Scientist: What surface does this binder cover on its target, a head-tail adaptor protein from Caulobacteraceae?

The target: MTSARDLRELVTFEARREDANGDPLGPFEPVMDVWAKLVWLRGSETAVQQRLEGRQPVAIVVRSNRAARLITAAWRAVLTNDDDQVLNITSVSPARDRGFIEILAVMGGATG

The starting binder: HREIEELRREIERWEEKLQQLQDAPGQVNMRELSPEQRRRYRRQMREQMERMERELERLERELEELERQ

Here is the predicted structure of the unmutated complex.
Amino acid sequence: MTSARDLRELVTFEARREDANGDPLGPFEPVMDVWAKLVWLRGSETAVQQRLEGRQPVAIVVRSNRAARLITAAWRAVLTNDDDQVLNITSVSPARDRGFIEILAVMGGATG
Amino acid sequence: HREIEELRREIERWEEKLQQLQDAPGQVNMRELSPEQRRRYRRQMREQMERMERELERLERELEELERQ
Repeated sequence: MTSARDLRELVTFEARREDANGDPLGPFEPVMDVWAKLVWLRGSETAVQQRLEGRQPVAIVVRSNRAARLITAAWRAVLTNDDDQVLNITSVSPARDRGFIEILAVMGGATG
Repeated sequence: HREIEELRREIERWEEKLQQLQDAPGQVNMRELSPEQRRRYRRQMREQMERMERELERLERELEELERQ
């Protein structure tokens, strides 16, 4: 029960509309908001390497329900409470805790 | 002991409300809302979560106080 109580951050997930070939037809647009836990990753060798490159890896943990299972690595997340900070999703997988999804993402880096 | 049981039932109801609050945003198609409507919705959701958190803190303090007796 403690882990469910950790889902206190409201995160916006965005996606682009796509044509029949999977090519984007426009900008990212909001699709849904999900309550999440944010885990700022800093201790692994991979996380340290990304931070040296100006990237901040983050794990976004959400409850595994029908809506959340639509999220893919082609989507992105936005922290609307933090000056609309963008998190570029790198993977989506089941979390260790049963009933949750772990979404790995990166804030910052080579967008410009 | 009866007060303790009542507080534990209130915490159970709180957990049910939490699950409802956590499920609610996924049921809303954000594409159908204007930017202003999205901001209002998010503000309402955050205010509800803050109220939920304060309520749990109060309940847990009362329960801890009674269990000390």

Colleague: A stretch running from the target's helical A4 and R5, across strands bearing R8, L10, W35 and R63, to the strand segment E29 to D33. The binder covers it with two helices and their connecting loop. All structures and outcomes here are computed, not measured. Each mutant is compared with the template, the best design so far.

Scientist: Would Q22→P be a step backward?

Colleague: Yes, predicted binding worsens sharply. In the binder's first helix, Q22 hydrogen-bonds to the target's A4 backbone and R63 and rests against W35. Proline cannot make those bonds and probably distorts the helix. No reliable complex emerges.

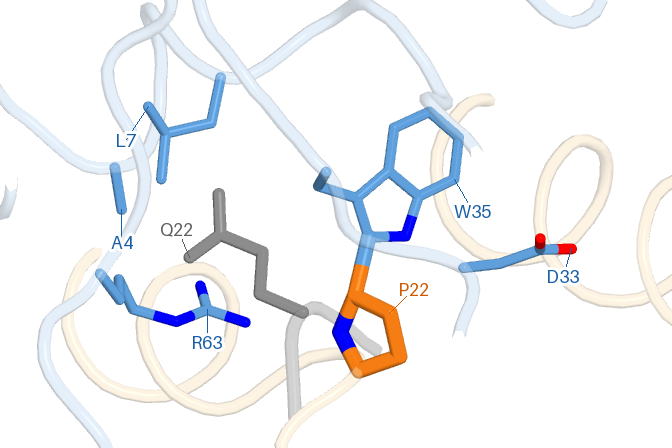
Q22→P near target A4, W35 and R63, with the old side chain gray, the new one orange and target residues blue. In every panel, a dashed line is a polar contact in that particular model; the text follows the consensus of the predictions, so the two can differ.

Scientist: How is binding affected by E60→D?

Colleague: Positively, in the prediction. Either acid on the second helix forms a salt bridge with target R5. Binder L18 gains contact with target A4, while binder L21 loses a backbone hydrogen bond to target W35. The shorter acid may seat the helices differently. This becomes the template.

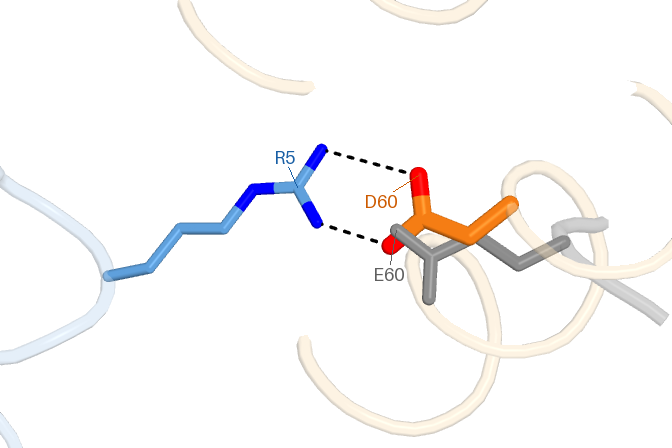
E60→D beside target R5.

Scientist: Does L18→Q render the binder less effective?

Colleague: Yes, it is predicted to be less effective. Leucine on the first helix lies against target A4 and R5, which glutamine only grazes. That patch seems to suit a nonpolar side chain, so leucine stays.

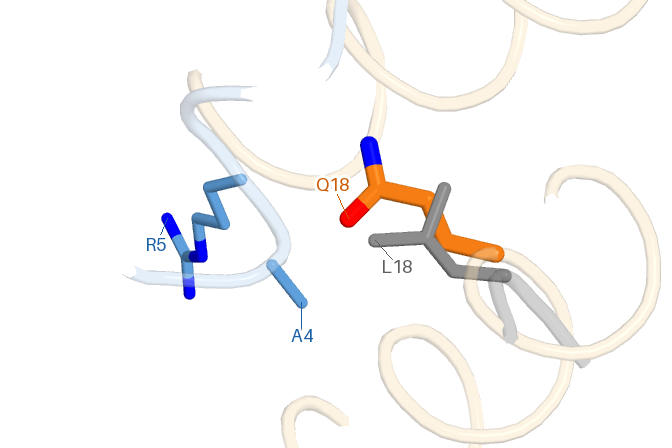
L18→Q beside target A4 and R5.

Scientist: Rate P25→M + R46→T as a modification.

Colleague: Neutral, most likely. Methionine covers target L10, D33 and W35 as proline does. Threonine gives up arginine's contacts with target T80 and N81, and binder E53 loses its salt bridge to target R8, with no evident net cost. The template stands.

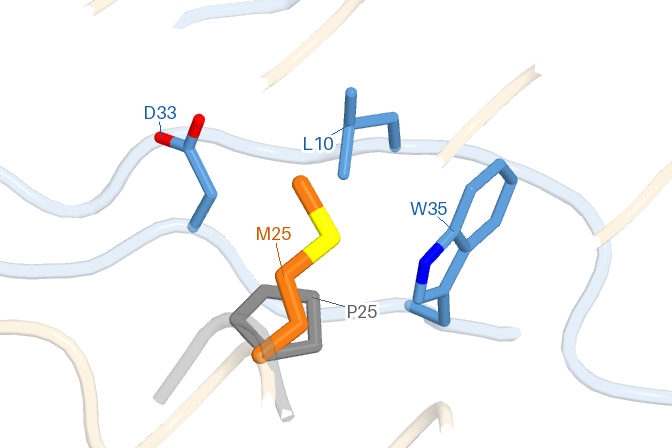
P25→M beside target L10, D33 and W35.

Scientist: Rate E15→N + L21→I + R38→E + E53→R as positive, negative or null for affinity.

Colleague: Strongly negative, by prediction, so none is kept. Position 15 trades a salt bridge with target R5 for a hydrogen bond, 21 loses its faint touch on target W35, and 38 pulls back from target P30. R53 puts positive charge beside its former partner, target R8. Repulsion is plausible, but no change is isolated.

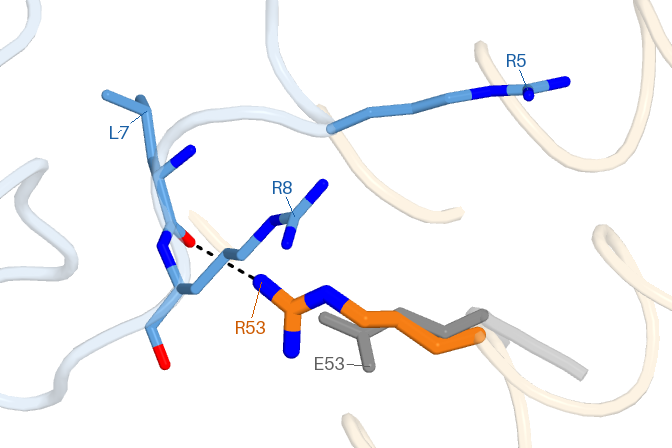
E53→R near target R5, L7 and R8.

Scientist: Would R31→F be a step backward?

Colleague: Yes, modelled binding worsens. This loop arginine pairs with target E29, despite the like charge of target R17 nearby. Phenylalanine finds no lasting contact, and binder P25 comes off target L10, D33 and W35. The spot may be too polar for it, and arginine stays.

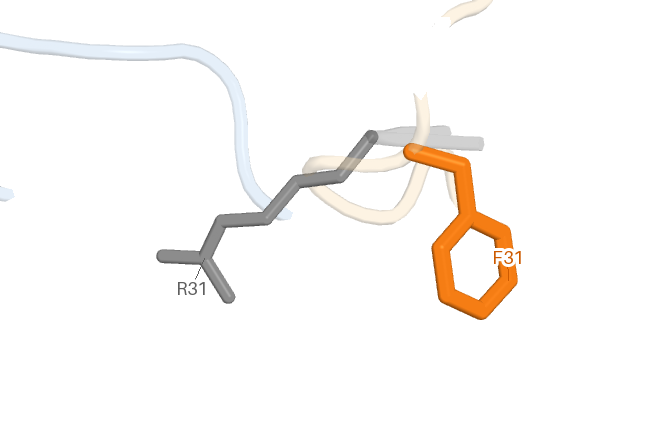
R31→F, with the old binder laid onto the new pose and no target residue close enough to draw.

Scientist: How is binding affected by L18→E + N29→I + R42→W + E53→W?

Colleague: Very negatively in the prediction, which finds no trustworthy pose. The set removes L18's packing on target A4 and R5, R42's bonds to target T12 and D33, and E53's pairing with target R8. N29 only brushes target V31. The blame cannot be divided, and all are dropped.

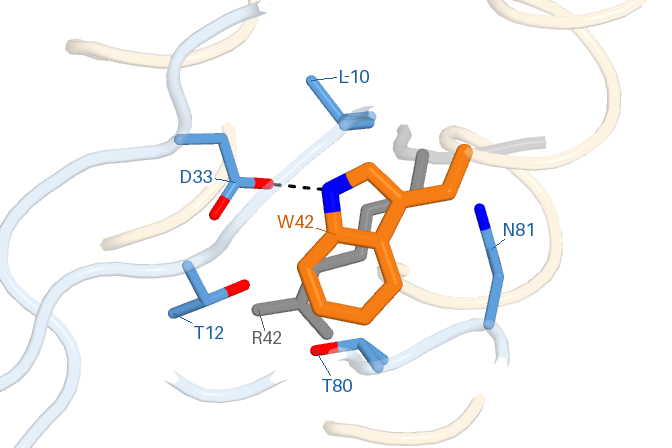
R42→W near target L10, T12, D33, T80 and N81.

Scientist: Does Q22→E + N29→M render the binder less effective?

Colleague: Yes, far less, as modelled, so the template holds. Position 29 still only skims target V31. E22 gains a salt bridge to target R63, but binder D23 loses its own, and glutamine's hydrogen bonds to the target's A4 and L7 backbone vanish. Glutamate cannot donate to backbone carbonyls, a likely though unisolated cause.

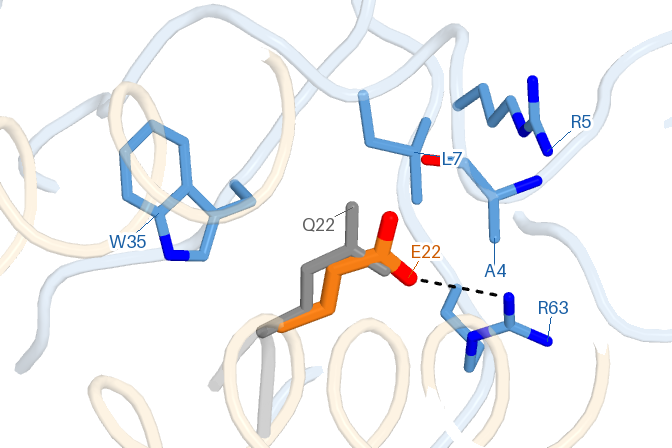
Q22→E near target A4, L7, W35 and R63.

Scientist: Rate L66→A as a modification.

Colleague: Neutral, most likely. Near the end of the second helix, neither residue has a steady hold on the target. The template keeps leucine.

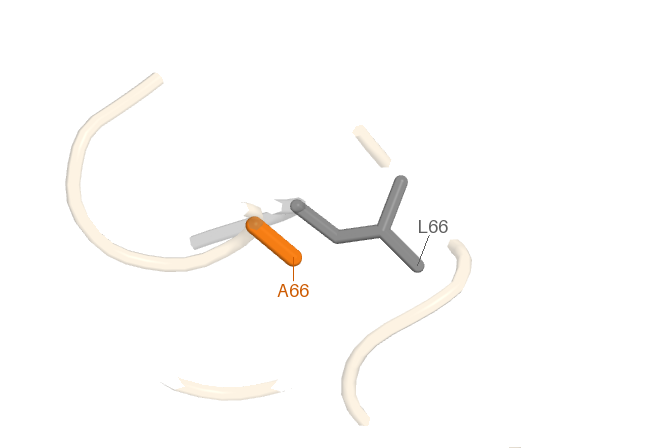
L66→A, with no target residue close enough to draw.

Scientist: Is M30→L + Y41→F positive, negative or null for affinity?

Colleague: Positive, by prediction, and both enter the template. In the loop, leucine keeps methionine's packing along target P30 to D33 and the backbone hydrogen bond with V31. F41 just reaches target D33, where tyrosine has no steady contact. Binder R42 swaps bonds to target T12 and D33 for one to T80. These shifts don't clearly explain the gain.

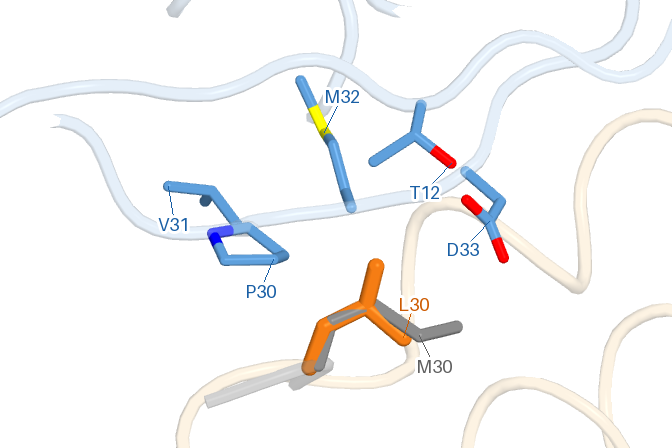
M30→L beside target T12 and P30 to D33.

Scientist: Would G26→S be a step backward?

Colleague: No, the prediction is more like standing still. Serine keeps glycine's backbone hydrogen bond with target D33 and adds a bond to target N65, while binder R42 returns to its earlier partners. An extra hydrogen bond need not pay, perhaps because water serves as well. Glycine stays.

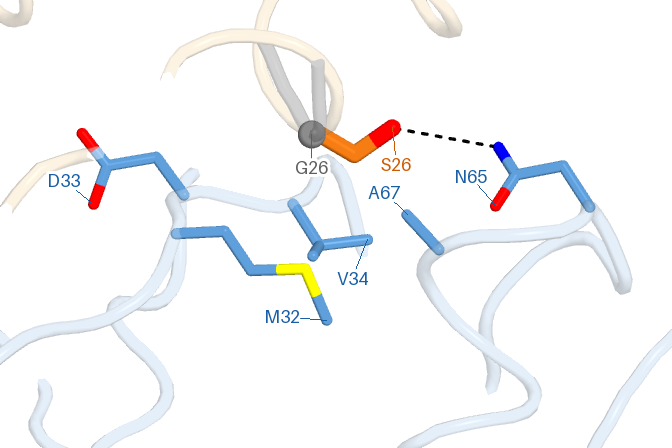
G26→S near target M32, D33 and N65.

Scientist: How is binding affected by R31→V?

Colleague: Negatively, with a large predicted drop. The salt bridge to target E29 goes, valine finds no partner, and binder G26 loses its backbone bond with target D33. Again a hydrophobic residue here seems to unsettle nearby contacts. It is not kept.

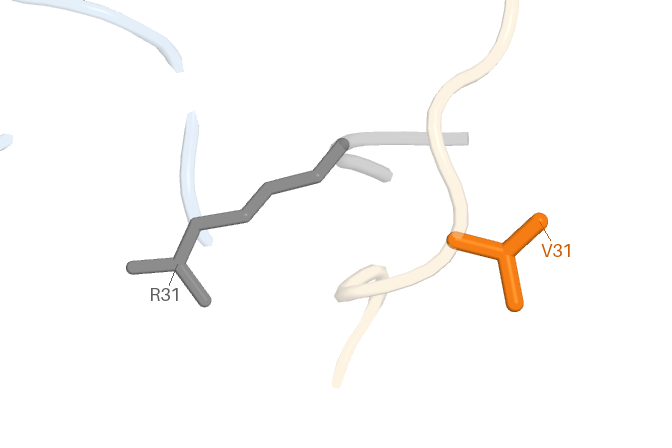
R31→V, with the old binder laid onto the new pose and no target residue within drawing range.

Scientist: Does D23→S + L30→F + F41→Y + E53→D render the binder less effective?

Colleague: Yes, much less in the model, so the template remains. S23 gives up bonds to target R63 and N65, and Y41 loses the touch on target D33, though D53 still pairs with target R8. F30 retains only target D33, losing the backbone bond with V31. The ring may be too bulky, but it has no separate test.

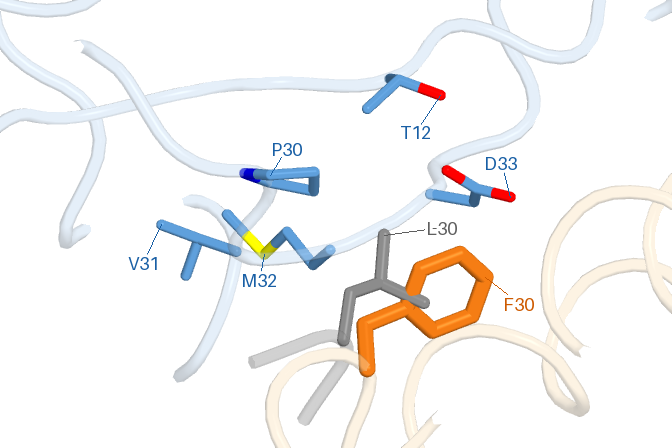
L30→F near target T12 and P30 to D33.

Scientist: Rate L21→F + P25→A + M49→F + E57→R as a modification.

Colleague: Beneficial, most likely, and this becomes the template. F21 packs against target W35, which leucine hardly reaches, and F49 spans target W35 and R8, where methionine meets only W35. A25 makes less contact than proline, and position 57 stays off the target. Binder R42 regains target D33, and binder R46 bonds to the target's L10 backbone. Aromatic packing around the tryptophan is a reasonable explanation, though credit belongs to the set.

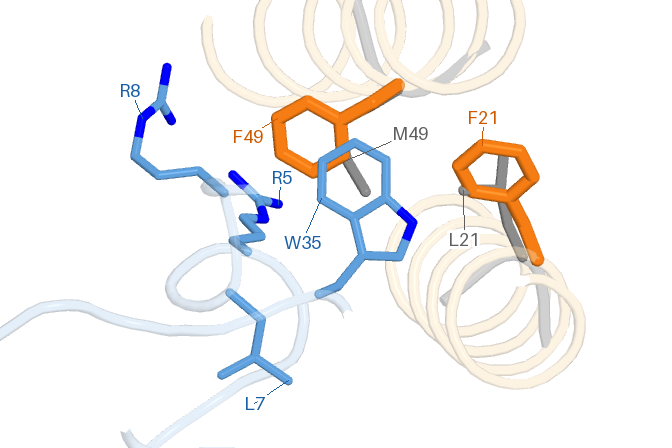
M49→F and L21→F near target R8 and W35.

Scientist: Rate F21→Y + L30→M + R38→F + E53→K as positive, negative or null for affinity.

Colleague: Heavily negative, as computed, and none carries forward. Y21 leaves target W35, M30 covers only target P30 and V31, and position 38 shifts from target P30 to D33. K53 loses the salt bridge to target R8. Several of these could contribute.

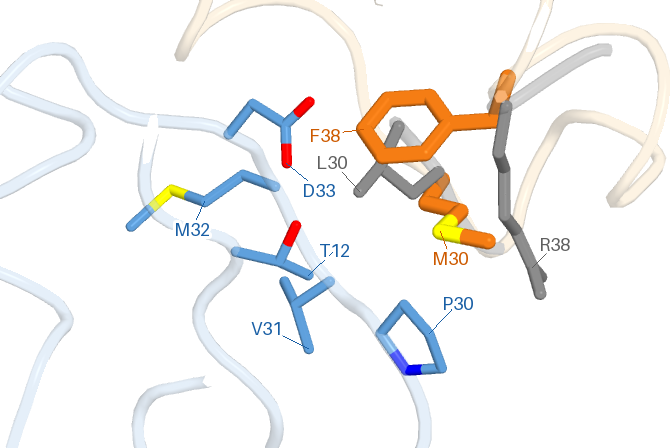
L30→M and R38→F near target T12 and P30 to D33.

Scientist: Would R31→N + M45→Q be a step backward?

Colleague: No, predicted binding holds level, and the template is unchanged. N31 loses the salt bridge to target E29 but also the like-charge encounter with target R17. Q45 keeps methionine's contact with target L10 and adds a hydrogen bond to W35. Unless Q45 compensates, polarity at 31 may matter more than the salt bridge.

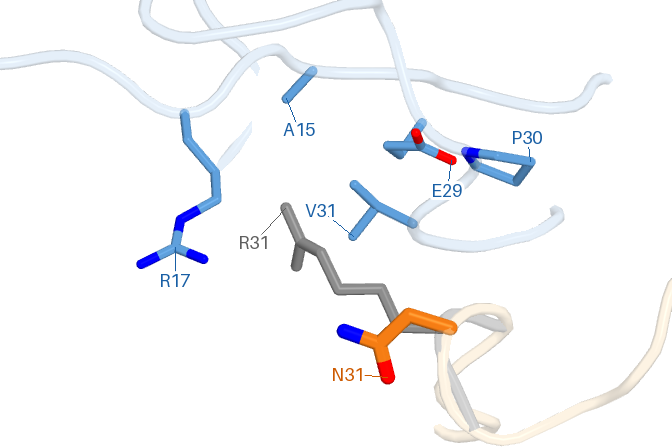
R31→N near target R17, E29, P30 and V31.

Scientist: Which design comes out best overall?

Colleague: The one carrying L21→F + P25→A + M30→L + Y41→F + M49→F + E57→R + E60→D. It has a confidently modelled interface and is predicted to bind far better than the start.

Its sequence: HREIEELRREIERWEEKLQQFQDAAGQVNLRELSPEQRRRFRRQMREQFERMERELRRLDRELEELERQ

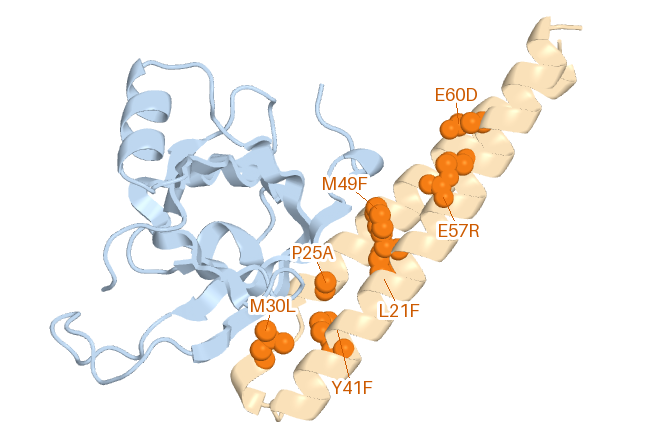
The final complex, with the target pale blue, the binder pale orange and side chains that differ from the start as orange spheres.

Scientist: So what does this target want from a binder?

Colleague: The predictions favor leucine at binder position 18 against target A4 and R5, glutamine at 22 bonding to the target backbone, and aspartate at 60 for target R5. From grouped changes, they more tentatively favor phenylalanines at 21 and 49 around target W35, leucine at 30 along the target's P30 to D33 strand, and acids at 15, 23 and 53 facing target R5, R63 and R8. Binder R42 and R46 reach target D33 and T80, though 46 looks replaceable. The predictions argue against proline at 22, glutamine at 18 and hydrophobic residues at 31, and, less surely, against glutamate at 22, a ring at 30 or positive charge at 53.